Biochemist: How does a small helical binder grip a surface where greasy side chains lie among charged ones, without burying a charge that has no partner? The target is the lactose phosphotransferase system repressor from Coriobacteriales.

Target sequence: MFQRQRRAEILATIEREGHVVVDELASHYDVSVESIRKDLQALVKAGKCQRVYGGAVRLDGSVTANGSDGDTTRQDPRSLEDAFPTKHIPDLAGSGAGRLAVAKRAFMEINDGDSIFLDVSRTNVLLARLLAESDKHAILTTNMIDVMRAVANHPNITALSTGGFLNQDLTGFVGSATVSLLEPILFSKAFVGANGIDLGRNAVLAESFDDGAVKSRVVQNASFKFLLADEEKFGRQGLYRFASLNDFTGIITDTQNPDVLVKLQRRGIPTLQAYRTDDSK

Starting binder, 66 residues, our first reference: NEKLKQFILSQVPPQIRELVKQGLEMIERADPKERKRIKKDIEFIAKLYMEKEDAERINELLQALP

Computed backbone of the complex, before any changes:
């Protein structure tokens, strides 16, 4: 029996009978007392019941430890945010769920031993964190500072920084030295963000010429090129076209917009669908 | 094996259910080396959202697939 299934049954018993006893649950499920205590502690942390000596009881509907701290569910390790590395890198945008969905889907495209490039993209910081916590071995080249920081002290990743001049946002390296370092490097896979995508013009847009030059070189040098495109990117303007959509092996996106999806299909653009967290349960 | 795939999907949290479904579809098209890698990726993703014991049970079910 799965632990989550056992916990759901225990909660149903608490709600039905008003209480549970640790020793009775351990006997019923044929597990250790310690396993039951962990189950009850998880339910308490989720705000589902109250611990008492030797068991747990149903919460009184008139009095709850609500709103004032709201933190009991934050210690549940079931969310990616709770399992993410403890390094505190600021979230650069409020739509992180889409970027996380795209990063998880991109992770599934990386083989052990791949030589990969991650460009300047907030999605790539999340992808780098996933790689750092996994068992995957990779040679990772990047021009983004926060990607380097995410894989620091993780010996499974051999990291190469491009160096060069800092961009204006202070997020990564650009310029001719950066492009020149990349010229002889062949990547098995590149994961490339964009400032915007213009479906009508078949254009993938960078925010600046210097950023676009790096992205263009990386697309040339990779065997497989994945465009990282959360929903916000469709219809945004940009200063520099660095690629056509058809230059990519595939587009990794969380968009559910049927007009976008139809246009991608009609152009023959392979789409790797990413799915945001479903909170319907 | 379709029964087993549907059981696996019913056991993972909603947050990863579609990603796991995509992984299972990738396994159908994959050679034996890629199948092993994709199964390991599914287990890693499961460990981010499930207790270690439950994620290991998912891996056991995945090993029963071809």
């Amino acid at each position: 029996m799965f632990q989550r299934q056992r916990r759901a049954e225990i909660l149903a018993t608490i709600e039905r009978e008003g209480h549970v006893v640790v020793d009775e649950l351990a006997s019923h499920y044929d597990v250790s007392v310690e396993s039951i205590r962990k189950d009850l502690q998880a339910l308490v942390k989720a705000g589902k019941c109250q611990r008492v000596y030797g068991g747990a009881v149903r919460l009184d509907g008139s009095v709850t430890a609500n709103g004032s701290d709201g933190d009991t569910t934050r210690q549940d390790p079931r969310s990616l945010e709770d399992a993410f590395p403890t390094k505190h890198i600021p979230d650069l945008a409020g739509s992180g769920a889409g970027r996380l969905a795209v990063a998880k889907r991109a992770f599934m495209e990386i083989n052990d031993g791949d030589s990969i490039f991650l460009d300047v993209s907030r999605t790539n910081v999340l992808l780098a964190r996933l790689l750092a916590e996994s068992d995957k071995h990779a040679i990772l080249t990047t021009n983004m500072i926060d990607v380097m920081r995410a894989v620091a002290n993780h010996p499974n990743i051999t990291a190469l920084s491009t160096g060069g001049f800092l961009n204006q946002d202070l997020t990564g390296f650009v310029g001719s030295a950066t492009v020149s370092l990349l010229e002889p490097i062949l990547f098995s896979k590149a994961f490339v963000g964009a400032n915007g995508i213009d479906l009508g013009r078949n254009a993938v847009l960078a925010e600046s010429f210097d950023d676009g030059a790096v992205k263009s070189r990386v697309v040339q040098n990779a065997s497989f090129k994945f465009l990282l495109a959360d929903e916000e990117k469709f219809g945004r303007q940009g200063l520099y076209r660095f690629a056509s959509l058809n230059d990519f092996t595939g587009i990794i996106t969380d968009t559910q917009n049927p007009d976008v999806l139809v246009k991608l299909q009609r152009r023959g653009i392979p789409t790797l669908q990413a799915y945001r967290t479903d909170d319907s349960k | 094996n379709e029964k087993l795939k549907q059981f696996i999907l019913s056991q993972v949290p909603p947050q990863i259910r579609e990603l796991v479904k995509q992984g299972l579809e990738m396994i159908e098209r994959a050679d034996p080396k890629e199948r092993k890698r994709i199964k390991k990726d599914i287990e890693f993703i499961a460990k981010l959202y499930m207790e270690k014991e439950d994620a290991e049970r998912i891996n056991e079910l995945l090993q029963a697939l071809p």

Structural biologist: The target's site mixes hydrophobic Phe107, Met108 and Leu130 with charged Lys104, Arg105, Asp135 and Lys136, and the binder meets it mainly with its second and third helices. Every structure and effect here comes from comparing computed predictions, not from measurement.

Biochemist: With M26L+F44Y, would the binder hold the target more firmly?

Structural biologist: No, far less firmly, by prediction. The binder's Phe44 lies against the target's Phe107, Leu130, Glu133 and Ser134, while Met26 only grazes Arg105, Met108 and Glu109. The variant has no reliable placement. Tyrosine's hydroxyl may be hard to accommodate, but either mutation could be responsible.

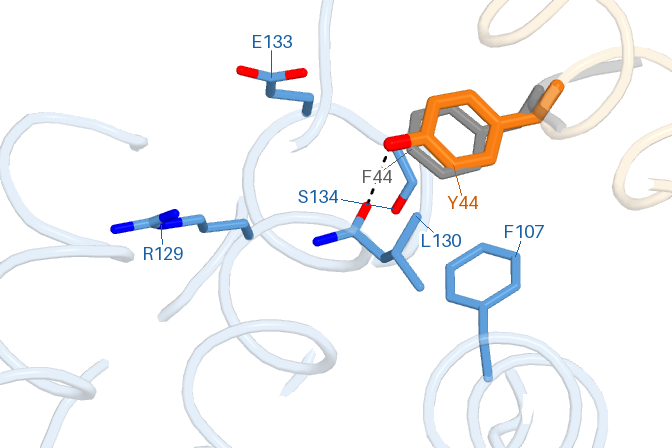
F44Y near the target's Phe107, Leu130, Glu133 and Ser134, with the old side chain gray, the new one orange and target residues blue. Here and below, any dashes link polar atoms that lie close in one sampled model; only those that persist from model to model count as bonds in the text.

Biochemist: Is F44M+E51R a worse binder than the reference?

Structural biologist: Yes, it is predicted to bind far worse, with no settled pose. The binder's Glu51, in a loop, has no steady target contact, so I suspect the exchange of Phe44's flat ring for a flexible chain, though the pair doesn't isolate that.

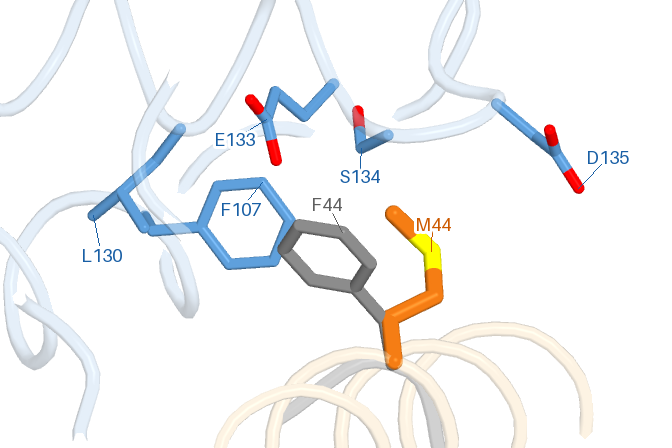
F44M laid onto the reference pose, near the target's Phe107, Leu130, Glu133 and Ser134.

Biochemist: Is I38V likely to hurt the interaction?

Structural biologist: No, the predicted interaction stays about the same. Isoleucine and valine at this third-helix position both just brush the target's Met108, so the lost carbon apparently matters little. We keep Ile38.

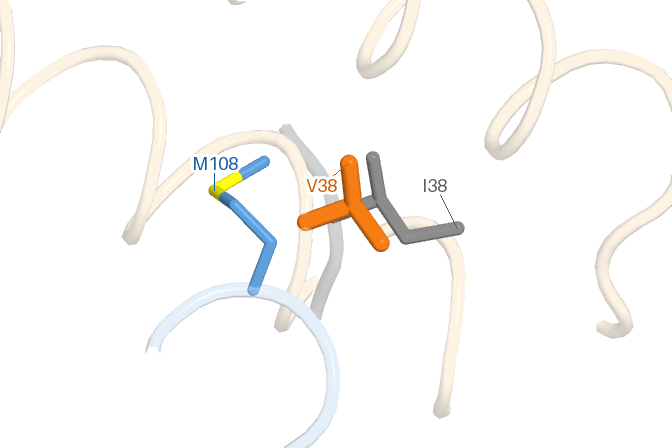
I38V beside the target's Met108.

Biochemist: How does Q15M bind compared with the reference?

Structural biologist: Far more weakly, in the model. The binder's Gln15 sits in a loop against the target's Thr277, and methionine rests there too, so the contacts don't explain the loss.

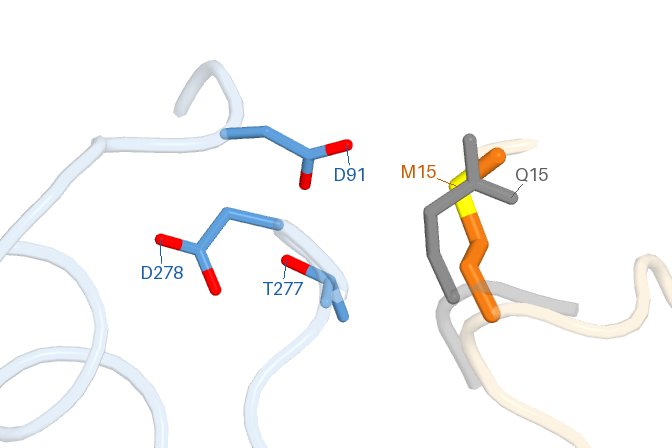
Q15M with the target's Asp91, Thr277 and Asp278.

Biochemist: Is Y49W+R57L an improvement?

Structural biologist: No, it's a large predicted step backward, and the pose becomes uncertain. The binder's Tyr49, on the third helix, hydrogen-bonds to the target's Lys104, and tryptophan is bulkier and lacks the hydroxyl. Arg57, on the fourth helix, makes no steady target contact, but might matter to the fold.

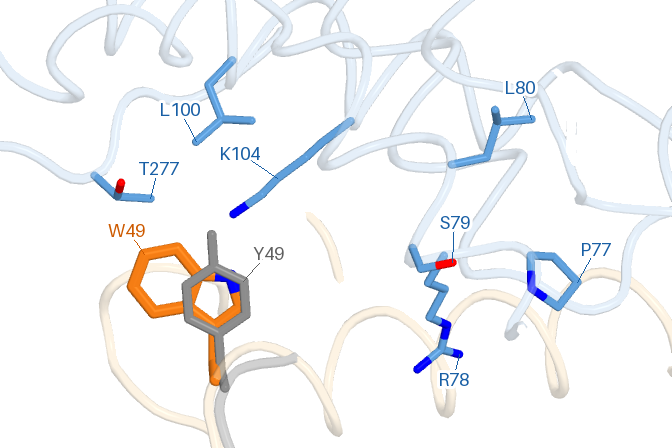
Y49W with nearby target residues including Leu80, Leu100 and Lys104.

Biochemist: Does L19E make the binder less sticky?

Structural biologist: Yes, it is expected to be far less sticky. Leu19, on the binder's second helix, nestles against the target's Lys104 and Arg105. Glutamate might seem to suit those positive residues, yet no dependable pose emerges. Their side chains have long hydrocarbon stems, which probably favor a greasy neighbor.

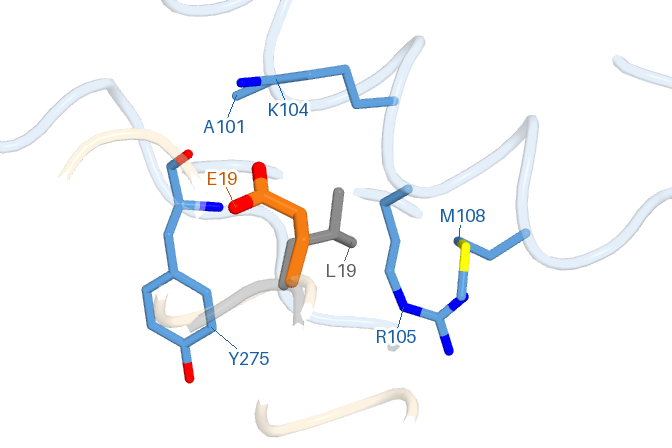
L19E laid onto the reference pose, near the target's Lys104, Arg105 and Met108.

Biochemist: Would I45L give a firmer hold?

Structural biologist: No, the predicted hold is much weaker. Ile45, on the binder's third helix, hardly reaches the target's Phe107, whereas leucine presses on Phe107 and Met108. The binder's Leu19 also gains contact with Met108, while its Asp41 loses it. Leucine's branched end may unsettle the local fit, so added contact need not help.

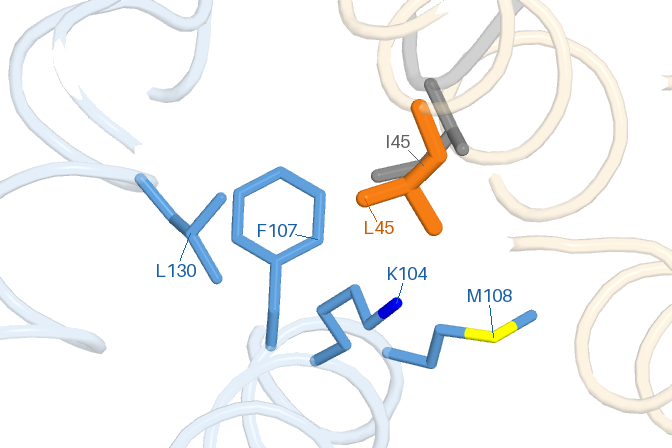
I45L among the target's Lys104, Phe107, Met108 and Leu130.

Biochemist: Is Q15N a worse binder than the reference?

Structural biologist: Yes, it is predicted to bind worse, though the drop is smaller than with methionine. Asparagine still touches the target's Thr277. Keeping an amide may soften the loss, but the contacts don't show why.

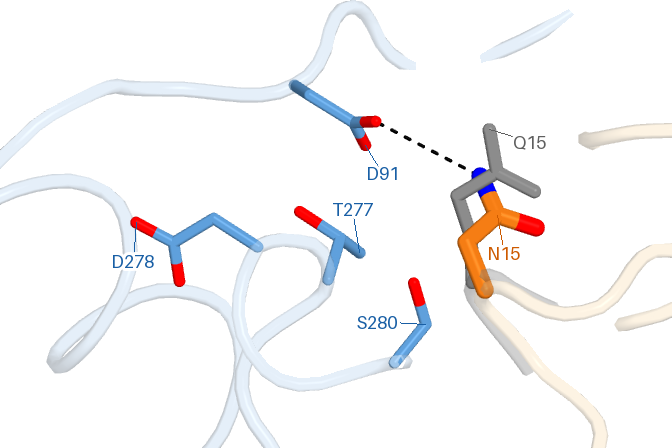
Q15N with the target's Asp91, Thr277, Asp278 and Ser280.

Biochemist: Is R37K+L61V likely to hurt?

Structural biologist: Yes, it likely hurts a great deal, and the model cannot place the binder with confidence. Arg37, on the binder's third helix, hydrogen-bonds to the target's Met108 backbone and to Asn111, despite the like charge of Lys136 nearby. Leu61, on the fourth helix, has no steady target contact. This pair alone can't assign the blame.

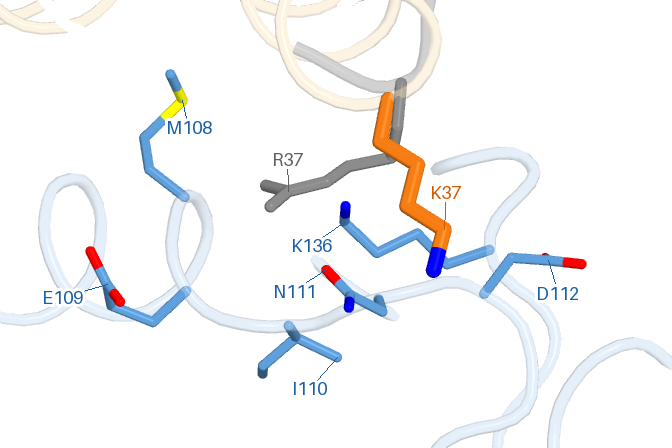
R37K laid onto the reference pose, near the target's Met108, Asn111 and Lys136.

Biochemist: How does R37K alone compare with the reference?

Structural biologist: It binds far more weakly, by prediction. Lysine keeps the bond to the Met108 backbone and remains near Lys136, but merely leans on Asn111. I infer that arginine's broad guanidinium group bridges both partners as a single amine cannot.

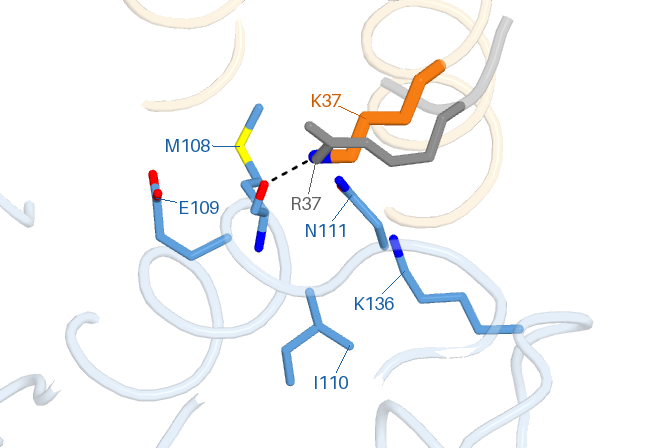
R37K with the target's Met108, Asn111 and Lys136.

Biochemist: Is E18Q+F44V an improvement?

Structural biologist: No, it's a big computed step backward, without a trustworthy pose. Glu18, on the binder's second helix, rests on the target's Tyr275, and glutamine keeps its shape while removing the charge. Valine is probably too short to span Phe44's patch, although every mutation of Phe44 so far comes with a second change.

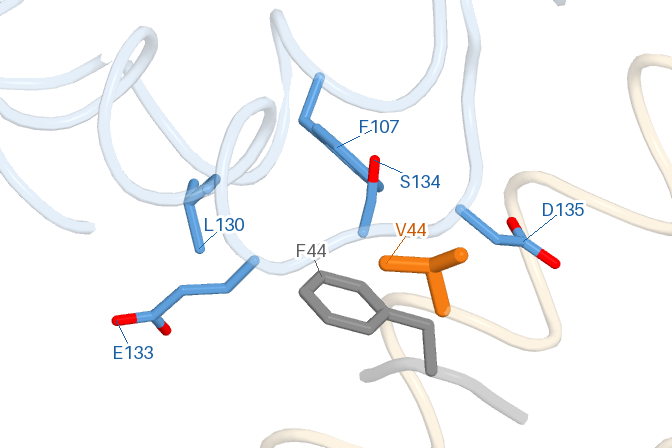
F44V near the target's Phe107, Leu130, Glu133 and Ser134.

Biochemist: Does D41S+L48D make the binder less sticky?

Structural biologist: Yes, much less sticky in the prediction, and its position is unresolved. On the binder's third helix, Asp41 touches the target's Phe107 and Met108 and forms a salt bridge with Lys136, while Leu48 skims Leu130. Serine cannot form that bridge, and aspartate at 48 would bring charge near a greasy residue. Either could be costly.

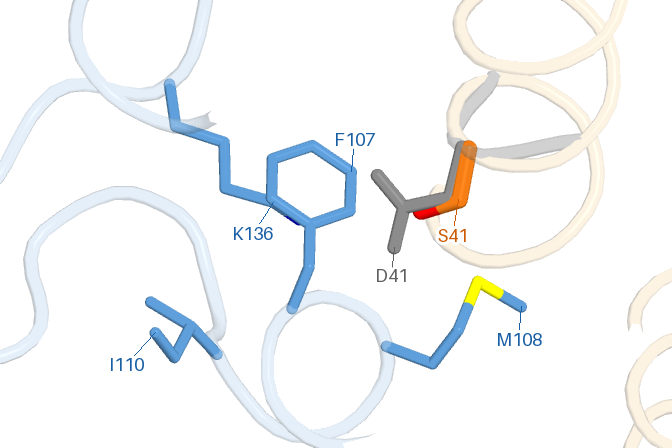
D41S laid onto the reference pose, near the target's Phe107, Met108 and Lys136.

Biochemist: Would Q15K hold the target more firmly?

Structural biologist: No, far less firmly, the model suggests. Where glutamine sits against the target's Thr277, lysine leaves no convincing pose. With methionine and asparagine also faring worse, this loop position may need both glutamine's length and its neutral amide.

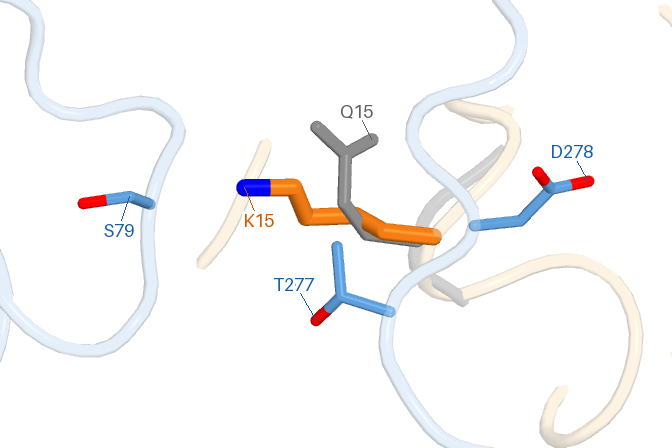
Q15K with the target's Ser79, Thr277 and Asp278.

Biochemist: Is I45M a worse binder than the reference?

Structural biologist: No, it is predicted to bind better, and becomes the reference. Where isoleucine only grazes the target's Phe107, methionine lies against both Phe107 and Lys104. The binder's Gln15 gains a backbone hydrogen bond to Lys104, Leu19 reaches Met108, and Arg37 adds packing against Asn111. Since leucine fares badly here, the benefit probably comes from a long, unbranched chain more than from greasiness alone.

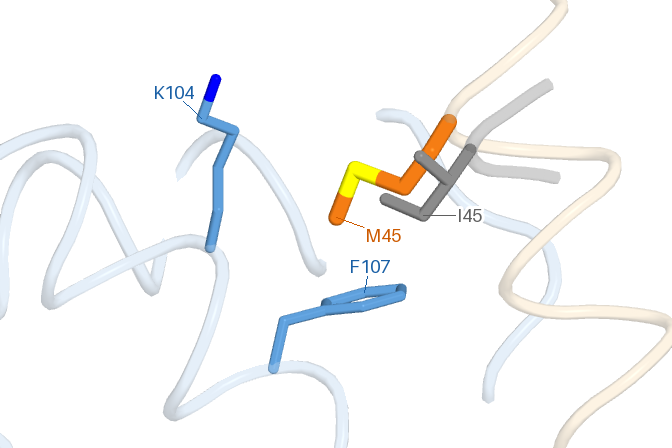
I45M with the target's Lys104 and Phe107.

Biochemist: Is adding E18M+E43A likely to hurt?

Structural biologist: No, it is expected to help, and both mutations join I45M in the reference. Like glutamate, the binder's Met18 rests on the target's Tyr275, and an uncharged, sulfur-bearing chain plausibly suits that ring better. Position 43 has no steady target contact before or after, though alanine may stabilize the third helix. Neither mutation can claim the credit alone.

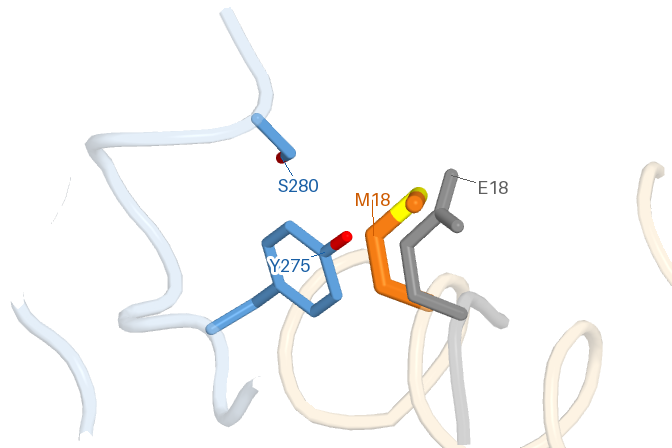
E18M with the target's Tyr275 and Ser280.

Biochemist: How does Q22I bind compared with that reference?

Structural biologist: Far more weakly, by prediction. Gln22, on the binder's second helix, hydrogen-bonds to the backbone of the target's Gln273 and lies against Tyr275. Isoleucine's side chain cannot make that bond; it meets Arg105 instead, and the pose shifts. The amide probably helps hold the helix in place.

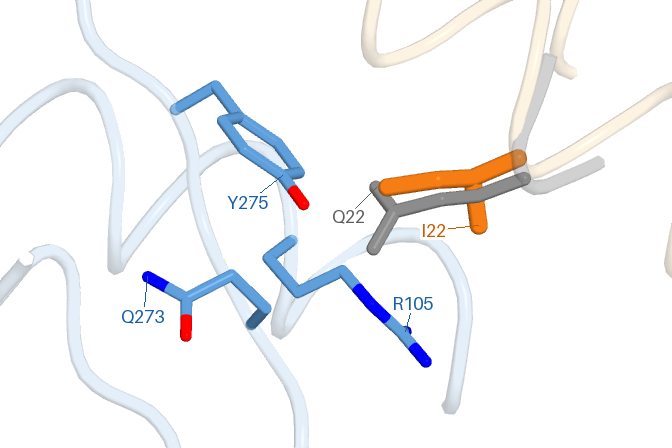
Q22I with the target's Arg105, Gln273 and Tyr275.

Biochemist: Which design is best overall?

Structural biologist: The one carrying E18M+E43A+I45M. It is predicted to bind far better than the start, with a confidently modelled interface.

Final sequence: NEKLKQFILSQVPPQIRMLVKQGLEMIERADPKERKRIKKDIAFMAKLYMEKEDAERINELLQALP

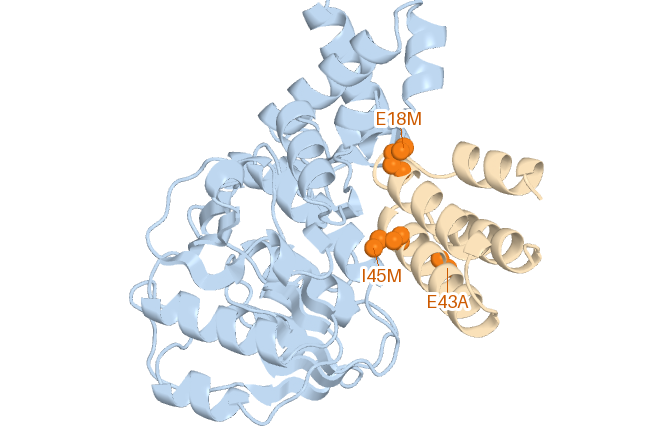
The final complex, with the target pale blue, the binder pale orange and the side chains changed by E18M+E43A+I45M as orange spheres.

Biochemist: What does this target want from a binder?

Structural biologist: The predictions favor a hydrophobic center: binder Leu19 against the target's Lys104, Arg105 and Met108, and flexible Met45 against Lys104 and Phe107. Less certainly, because their mutations come in pairs, they favor Phe44 over Phe107 and Leu130, Met18 on Tyr275, and Tyr49 beside Lys104.

Around that center they favor precise polar groups: binder Gln22 for the target's Gln273 backbone, Arg37 for the Met108 backbone and Asn111, Gln15 in the loop near Lys104, and probably Asp41 for Lys136. They argue against a negative charge at 19, a hydrophobic replacement at 22, and assuming that a similar residue will do, whether lysine at 37, leucine at 45 or asparagine at 15.